Designing a nanobody against a PepSY domain-containing protein

Our target is a PepSY domain-containing protein from Alphaproteobacteria: MTPFDIIARLNAARIHHTITSIRDDALLIDAAVPGERWEIEVFEDGHVEVERYRSDGEIADEAALTDLLARFSDNS

We start from this nanobody, with each chain numbered sequentially: QVQLVESGGGPVEAGGSLRLSCAASGRTRGILLMAWFRQAPGKEREFLSVLLWVNGATSIADSVKGRFTMSRDPAKITVYLQMNGLKPEDTAVYYCAAVRVLEYGSYDSEGSYEDWGQGTQVTVSS

This is the structural model for those sequences.
């Protein structure tokens, strides 16, 4: 399946996605569906790697954002 | 910014061939797609073809499939549009475009592209 075939199928399914180049040898298709995010890497040789991220269903408030920022600012 | 420079346009007889070139320079790292569009006088810009930089794969618009092909030279960071069987209706300014991030598979939309060349004129006489 070519990258253009993957894009066409995602469009037909109305799945929102973005495509970037992440290295000289791969592209990343980042696709979102309810409760899941999928990272599809297509490599120069045509092989495909897929990683799925599944939501735990928890809805947090702004305190979670503050906690996130505190976690990653401790190395400043 | 990617700087894009088209070349290879000019007058050509109907039935003839031309090869357009588009050389990219400047901040070329991370280019995802390079594409060809054209604009005839008084008309909207028309998508012709796109090339995926990572592996050279292409997609060609149905209106020119079989006559136009796209290719690249990765060493020169250059793409080409080979145009065969040219017709008077192919007369237009031909533009090269590039983008790093594509949303929702919109590679055939001019609004998806970040950087554009100044264009090269192709004139096909009958």
């Amino acid at each position: 399946m070519t990258p253009f075939d993957i894009i066409a199928r995602l469009n037909a399914a109305r799945i929102h996605h973005t495509i970037t180049s992440i290295r000289d040898d791969a592209l990343l298709i980042d696709a979102a569906v309810p409760g899941e995010r999928w990272e599809i890497e297509v490599f120069e040789d045509g092989h495909v790697e897929v990683e799925r991220y599944r939501s735990d269903g928890e809805i947090a408030d702004e305190a979670a954002l503050t906690d996130l920022l505190a976690r990653f600012s401790d190395n400043s | 910014q990617v700087q894009l420079v088209e070349s290879g346009g000019g007058p050509v007889e109907a039935g003839g061939s031309l090869r357009l070139s588009c050389a990219a320079s400047g901040r070329t790292r991370g280019i995802l797609l390079m594409a060809w569009f054209r604009q005839a006088p008084g008309k909207e810009r028309e998508f012709l073809s796109v090339l995926l930089w990572v592996n050279g794969a292409t997609s060609i618009a149905d209106s020119v499939k079989g006559r136009f092909t796209m290719s690249r030279d990765p060493a020169k960071i250059t793409v080409y549009l080979q145009m065969n069987g040219l017709k008077p209706e192919d007369t237009a300014v031909y533009y090269c475009a590039a983008v790093r991030v594509l949303e929702y598979g919109s590679y055939d939309s001019e609004g998806s592209y970040e950087d554009w060349g100044q264009g090269t004129q192709v004139t096909v006489s009958s």

Every structure and change in binding here is a computational prediction, not a measurement.

Step 1. We begin with Y104D, in the binder's CDR3. The starting design is our parent, meaning the best design so far, and it has no reliable placement on the target, so we cannot say what Y104 touches. Introduce Y104D and what you get is a predicted decline in binding. The variant cannot be placed either, which leaves the loss unexplained, and we keep the parent.

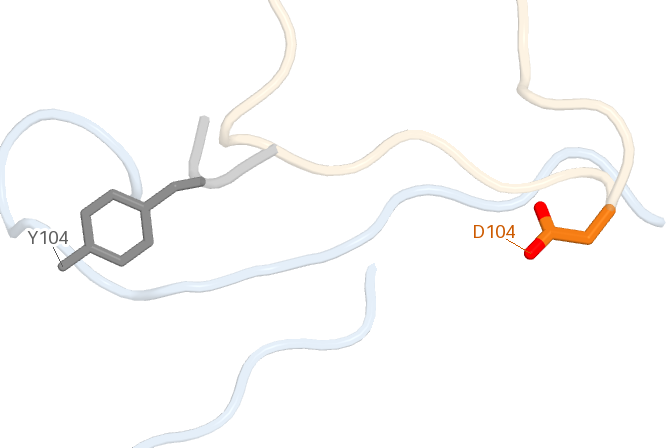
Y104D, with the old binder laid onto the new pose, shows the old side chain in gray and the new in orange; target residues, blue in close-ups, are too distant to draw. These views use one predicted model apiece and draw its polar contacts as dashes; the discussion ignores those that don't recur across predictions.

Step 2. T58R/Y104A/G105S adds a positive charge to CDR2, and in CDR3 removes a ring and gives a glycine a side chain. The old residues have no known partners. With these substitutions, the model suggests, the binder may well bind less avidly. Its position stays uncertain and we cannot single out a culprit, so the parent stands.

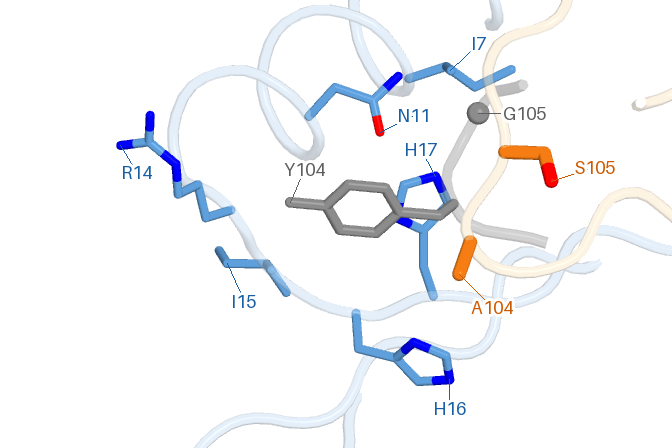
Y104A/G105S is shown with target residues I7, N11, R14, I15, H16 and H17.

Step 3. V54I/V101R/E103R enlarges a hydrophobic CDR2 residue and puts two arginines in CDR3, again with no contacts to go on. So, the variant versus the parent: the variant is predicted to bind more weakly. CDR3 becomes considerably more positive, but without a trustworthy complex we cannot tell whether that matters. All three are dropped.

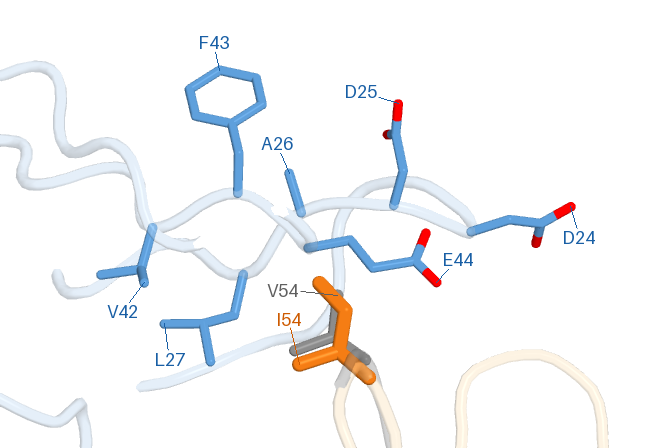
V54I is shown with target residues D24 to L27 and V42 to E44.

Step 4. L32M/V54P/Y104D changes one residue in each CDR, none with an established target partner. With the parent as the baseline, the combination lowers computed affinity. Proline restricts the backbone, and Y104D has already fared worse alone, but no dependable structure emerges to apportion the loss. We stay with the starting design.

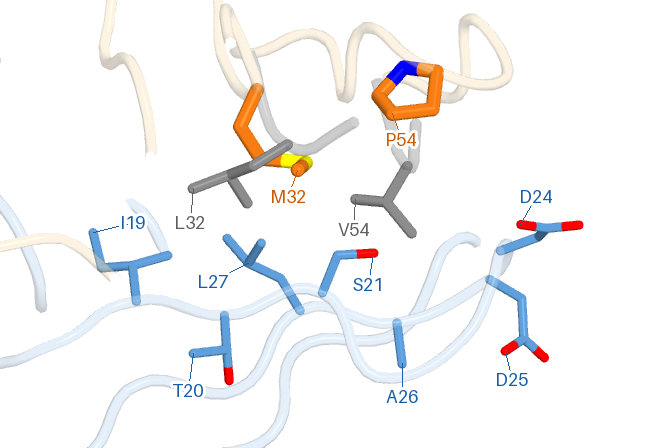
L32M/V54P is shown with target residues I19 to S21 and D24 to L27.

Step 5. I31L moves a side-chain branch in CDR1, where the isoleucine's contacts are unknown. Introduce it and what you get is essentially no shift in predicted binding. That seems reasonable for such similar residues, though the binder still has no settled position. The parent keeps I31.

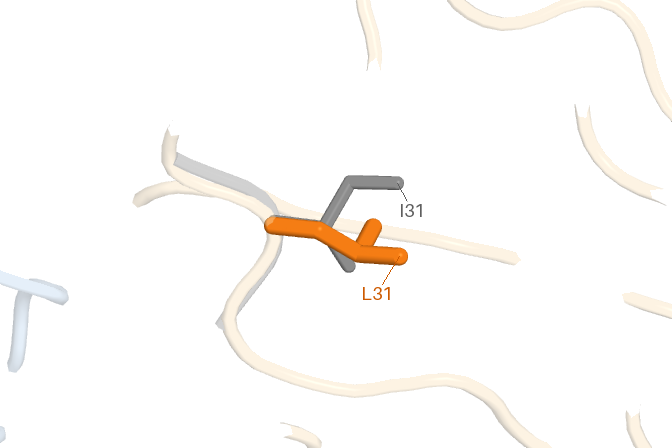
I31L is shown with no target residue near enough to draw.

Step 6. N55G removes a polar side chain from CDR2, one we cannot locate relative to the target. With N55G, the binder may well bind more avidly, according to the model. We now have a credible complex, in which G55 just grazes target E44. So light a contact hardly explains the gain; perhaps glycine lets the loop turn in a way that seats its hydrophobic neighbors. This variant becomes the parent.

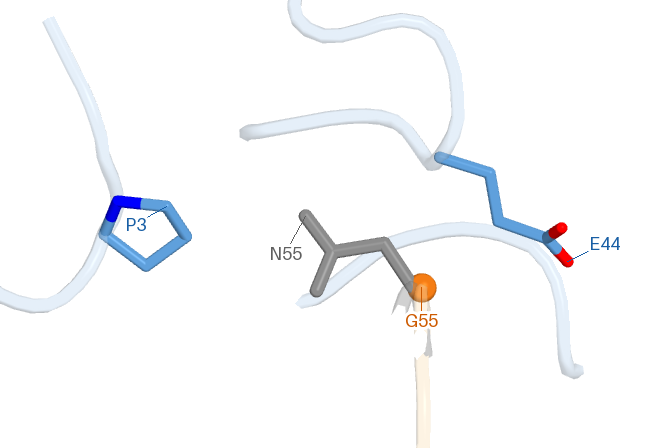
N55G is shown with target residues P3 and E44.

Step 7. Next door is V54I, this time alone. The binder's V54 rests against target D25, A26 and E44. So, V54I versus the parent: they are predicted to bind about the same. Isoleucine keeps those partners and also reaches target D24, but extra hydrocarbon probably earns little beside an acidic residue. We keep valine.

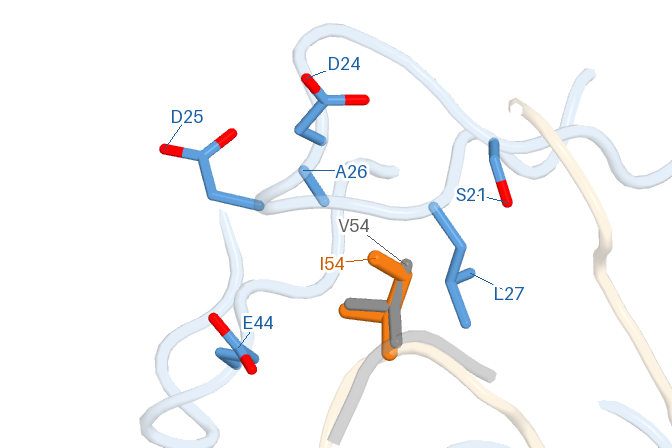
V54I is shown with target residues S21, D24 to L27 and E44.

Step 8. V54I/Y104F/Y107F repeats that substitution and strips the hydroxyls from two CDR3 tyrosines. The binder's Y104 lies against target H16, while its backbone hydrogen-bonds to target N11 and the backbone of H17. The binder's Y107 meets target F4. Against the parent, the trio keeps modelled affinity near baseline. Both phenylalanines preserve these contacts and I54 again reaches target D24, suggesting that the hydroxyls contribute little here. The parent is unchanged.

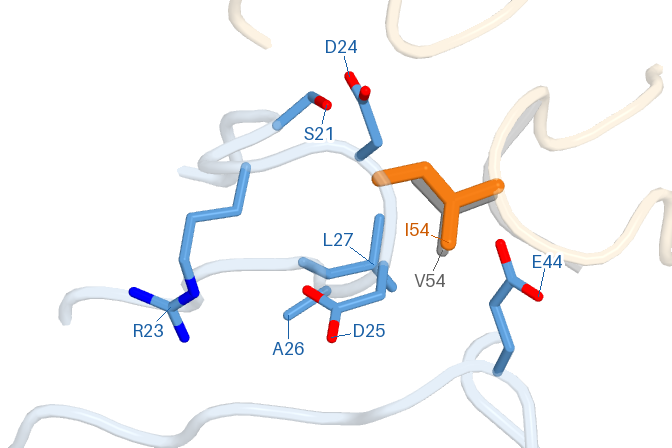
V54I is shown with target residues S21, R23 to L27 and E44.

Step 9. We return to Y104D, now with G55 in place, replacing the ring that leans on target H16. Introduce it and what you get is a steep decline in predicted binding. The model can no longer place the binder with confidence. This particular parent may need the packing at position 104 to hold CDR3 on the target, so tyrosine stays.

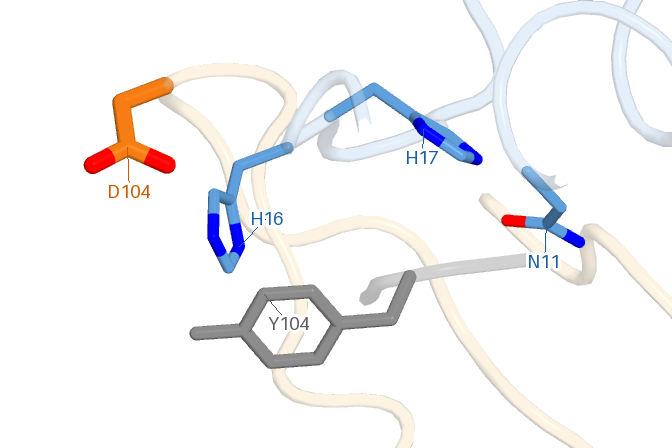
Y104D, with the variant laid onto the earlier design's pose, is shown with target residues N11, H16 and H17.

Step 10. L52I alters a CDR2 leucine nestled against target P3, F4 and L27, a hydrophobic patch formed by a helix and a strand. With L52I, the binder is expected to bind more avidly. Isoleucine touches the same residues, so the partners alone do not explain the gain. Branching closer to the backbone may fit the patch better or steady the loop. We carry I52 forward.

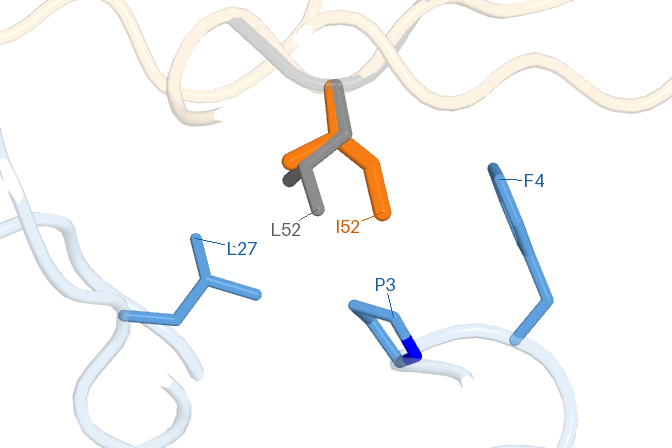
L52I is shown with target residues P3, F4 and L27.

Step 11. Now take Y104R. In this parent, the binder's Y104 hydrogen-bonds to target H16 as well as lying against it, and retains its backbone bonds to target N11 and H17. So, Y104R versus the parent: the prediction is about equal binding. Arginine reproduces all those interactions, and the binder's E103 gains a hydrogen bond to target T18, to no evident benefit. Apparently this parent does not require a ring at 104, but we retain Y104.

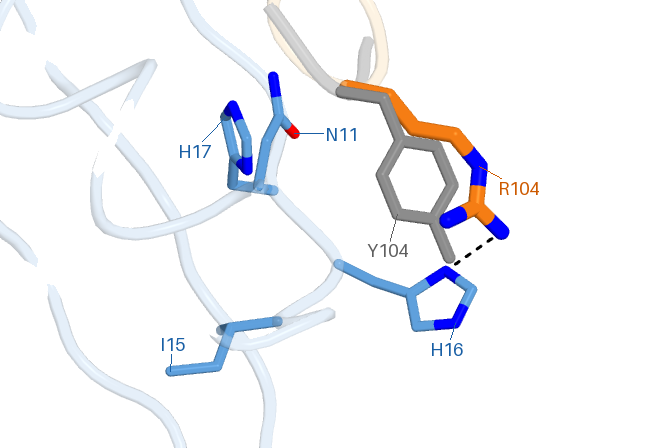
Y104R is shown with target residues N11, I15, H16 and H17.

Step 12. A57I/E103L/G105A makes three binder positions more hydrophobic. A57 in CDR2 touches target F4; in CDR3, E103 lies against target T18 and the G105 backbone hydrogen-bonds to target H17. With the parent as the baseline, the set sharply lowers predicted affinity. I57 adds target P3 and L103 still meets target T18. A105 now presses on target H17 and bonds through its backbone to target N11 instead, while the binder's Y104 loses its hydrogen bonds to target N11 and H16. The new methyl at 105 may displace the loop, although no variant isolates it. None of these is kept.

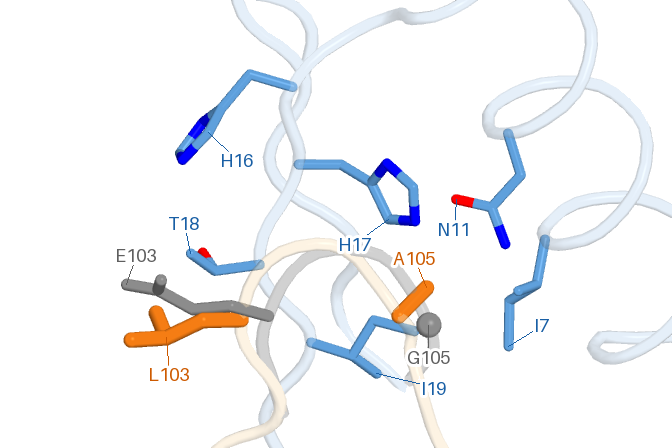
E103L/G105A is shown with target residues I7, N11 and H16 to I19.

Step 13. We revisit I31L, and can now see that the binder's I31 only brushes target S21. Introduce leucine and what you get is no real shift in computed binding. It brushes the same serine, probably too lightly for branching to matter, and the parent stands.

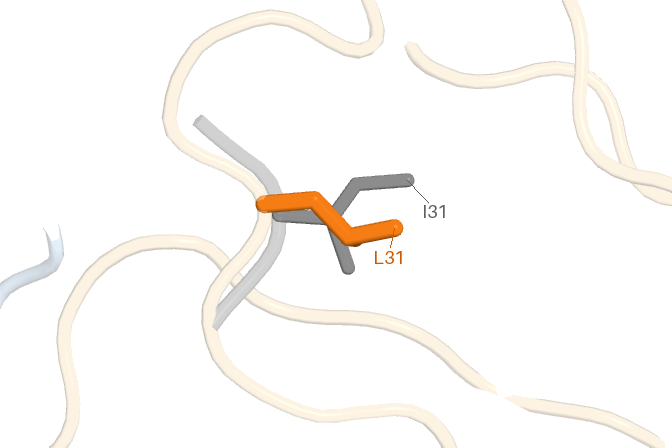
I31L is shown without target residues, none being close enough.

Step 14. Here is Y104D on the parent carrying both I52 and G55. The tyrosine packs against and hydrogen-bonds to target H16, with its backbone bonded to target N11 and H17. With Y104D, the model says, the binder may well bind more avidly. Aspartate preserves those interactions and adds a hydrogen bond to the backbone of target H17, a job that suits a short carboxylate. Notice that only L52I separates this variant from the one that fares so badly in step 9. Plausibly, I52 seats the binder well enough for aspartate to make its bond. D104 joins the parent.

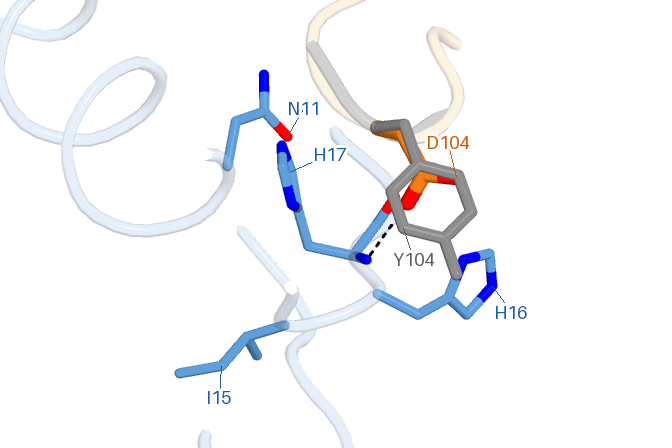
Y104D is shown with target residues N11, I15, H16 and H17.

Step 15. R100K/S106K/E114D lies entirely in CDR3. The binder's R100 skims target I19, T20 and S21, while its S106 and E114 make no lasting contact with the target. So, the variant versus the parent: the variant is predicted to bind tighter. K100 skims the same residues, and K106 and D114 find no steady partner, so contacts do not explain the result. Loop shape could matter, as could added positive charge near an acidic target. We carry all three forward without crediting any one.

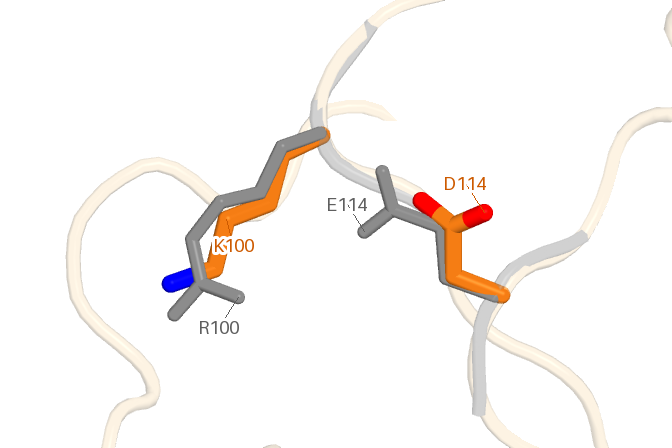
R100K/E114D is shown with no target residue within drawing distance.

Step 16. I31L comes up on this new parent, where the binder's I31 still grazes target S21. With the parent as the baseline, it leaves expected affinity about level. Leucine makes the same marginal contact, consistent with a position at the rim of the interface. Isoleucine stays.

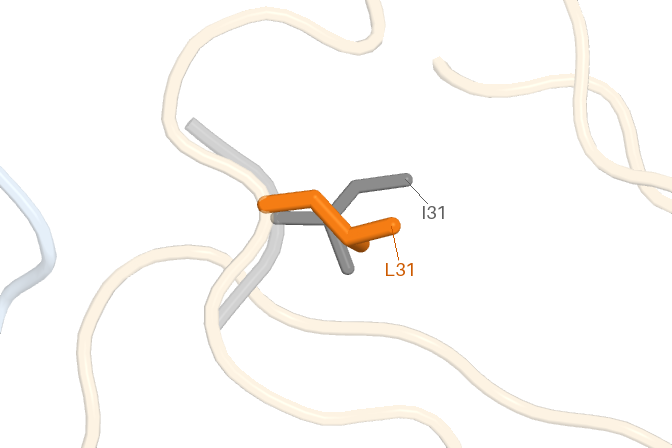
I31L is shown with no target residue close enough to include.

Step 17. V101K puts a long, positively charged side chain in CDR3, where valine rests on target T20. Introduce it and what you get is no appreciable change in predicted binding. Lysine reaches both T18 and T20 on the target, but the binder's E103 loses its packing on T18. One contact may simply replace another, and we keep valine.

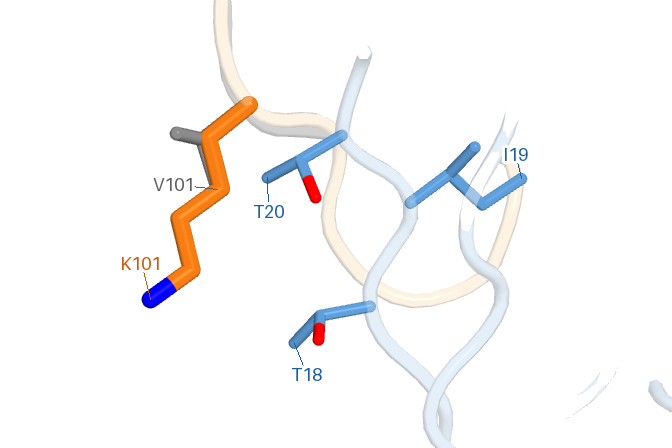
V101K is shown with target residues T18, I19 and T20.

The best design overall comes from step 15 and carries L52I/N55G/R100K/Y104D/S106K/E114D. It is predicted to bind far better than the starting nanobody, with moderate confidence in the modelled interface.

Here is its sequence: QVQLVESGGGPVEAGGSLRLSCAASGRTRGILLMAWFRQAPGKEREFLSVLIWVGGATSIADSVKGRFTMSRDPAKITVYLQMNGLKPEDTAVYYCAAVKVLEDGKYDSEGSYDDWGQGTQVTVSS

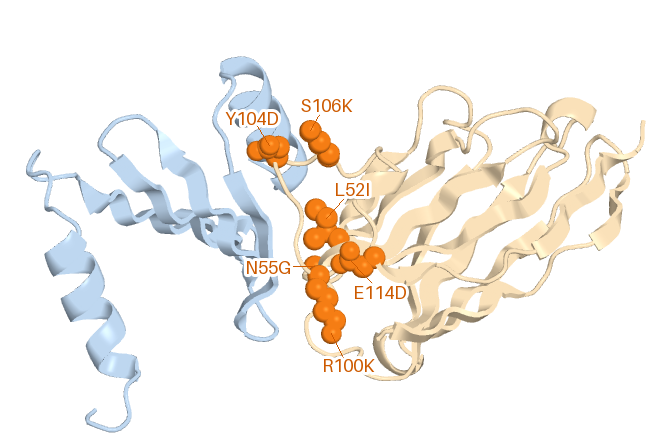
The whole final complex has the target in pale blue and the binder in pale orange, with side chains that differ from the start as orange spheres.

So what does this target want from a binder? The predictions favor hydrophobic cover for its P3, F4 and L27, with isoleucine preferred to leucine at binder position 52. The binder's V50, A57, S59 and Y107 also gather around target F4, and Y107 extends to target I7; its ring appears sufficient without the hydroxyl. Valine is enough at binder position 54, against target D25, A26, L27 and E44, and glycine is favored over asparagine at 55.

The predictions also favor a CDR3 that runs along the target strand from H17 to S21. The binder's L102 and D104 bond backbone to backbone with target I19 and H17, respectively, while its V101, E103 and CDR1 residue L32 pack along the strand. Aspartate is the favored residue at 104, engaging target N11, H16 and H17, but only in the design that already has both I52 and G55. The binder's K100, K106 and D114 are favored as a group.

The predictions argue against that same aspartate without its CDR2 support, and against making binder positions 57, 103 and 105 more hydrophobic together, so glycine is the cautious choice at 105. Simply reaching more target residues from 54 or 101 brings no computed gain. What the model favors is a well-seated CDR2 and a CDR3 that keeps its hydrogen bonds to the target.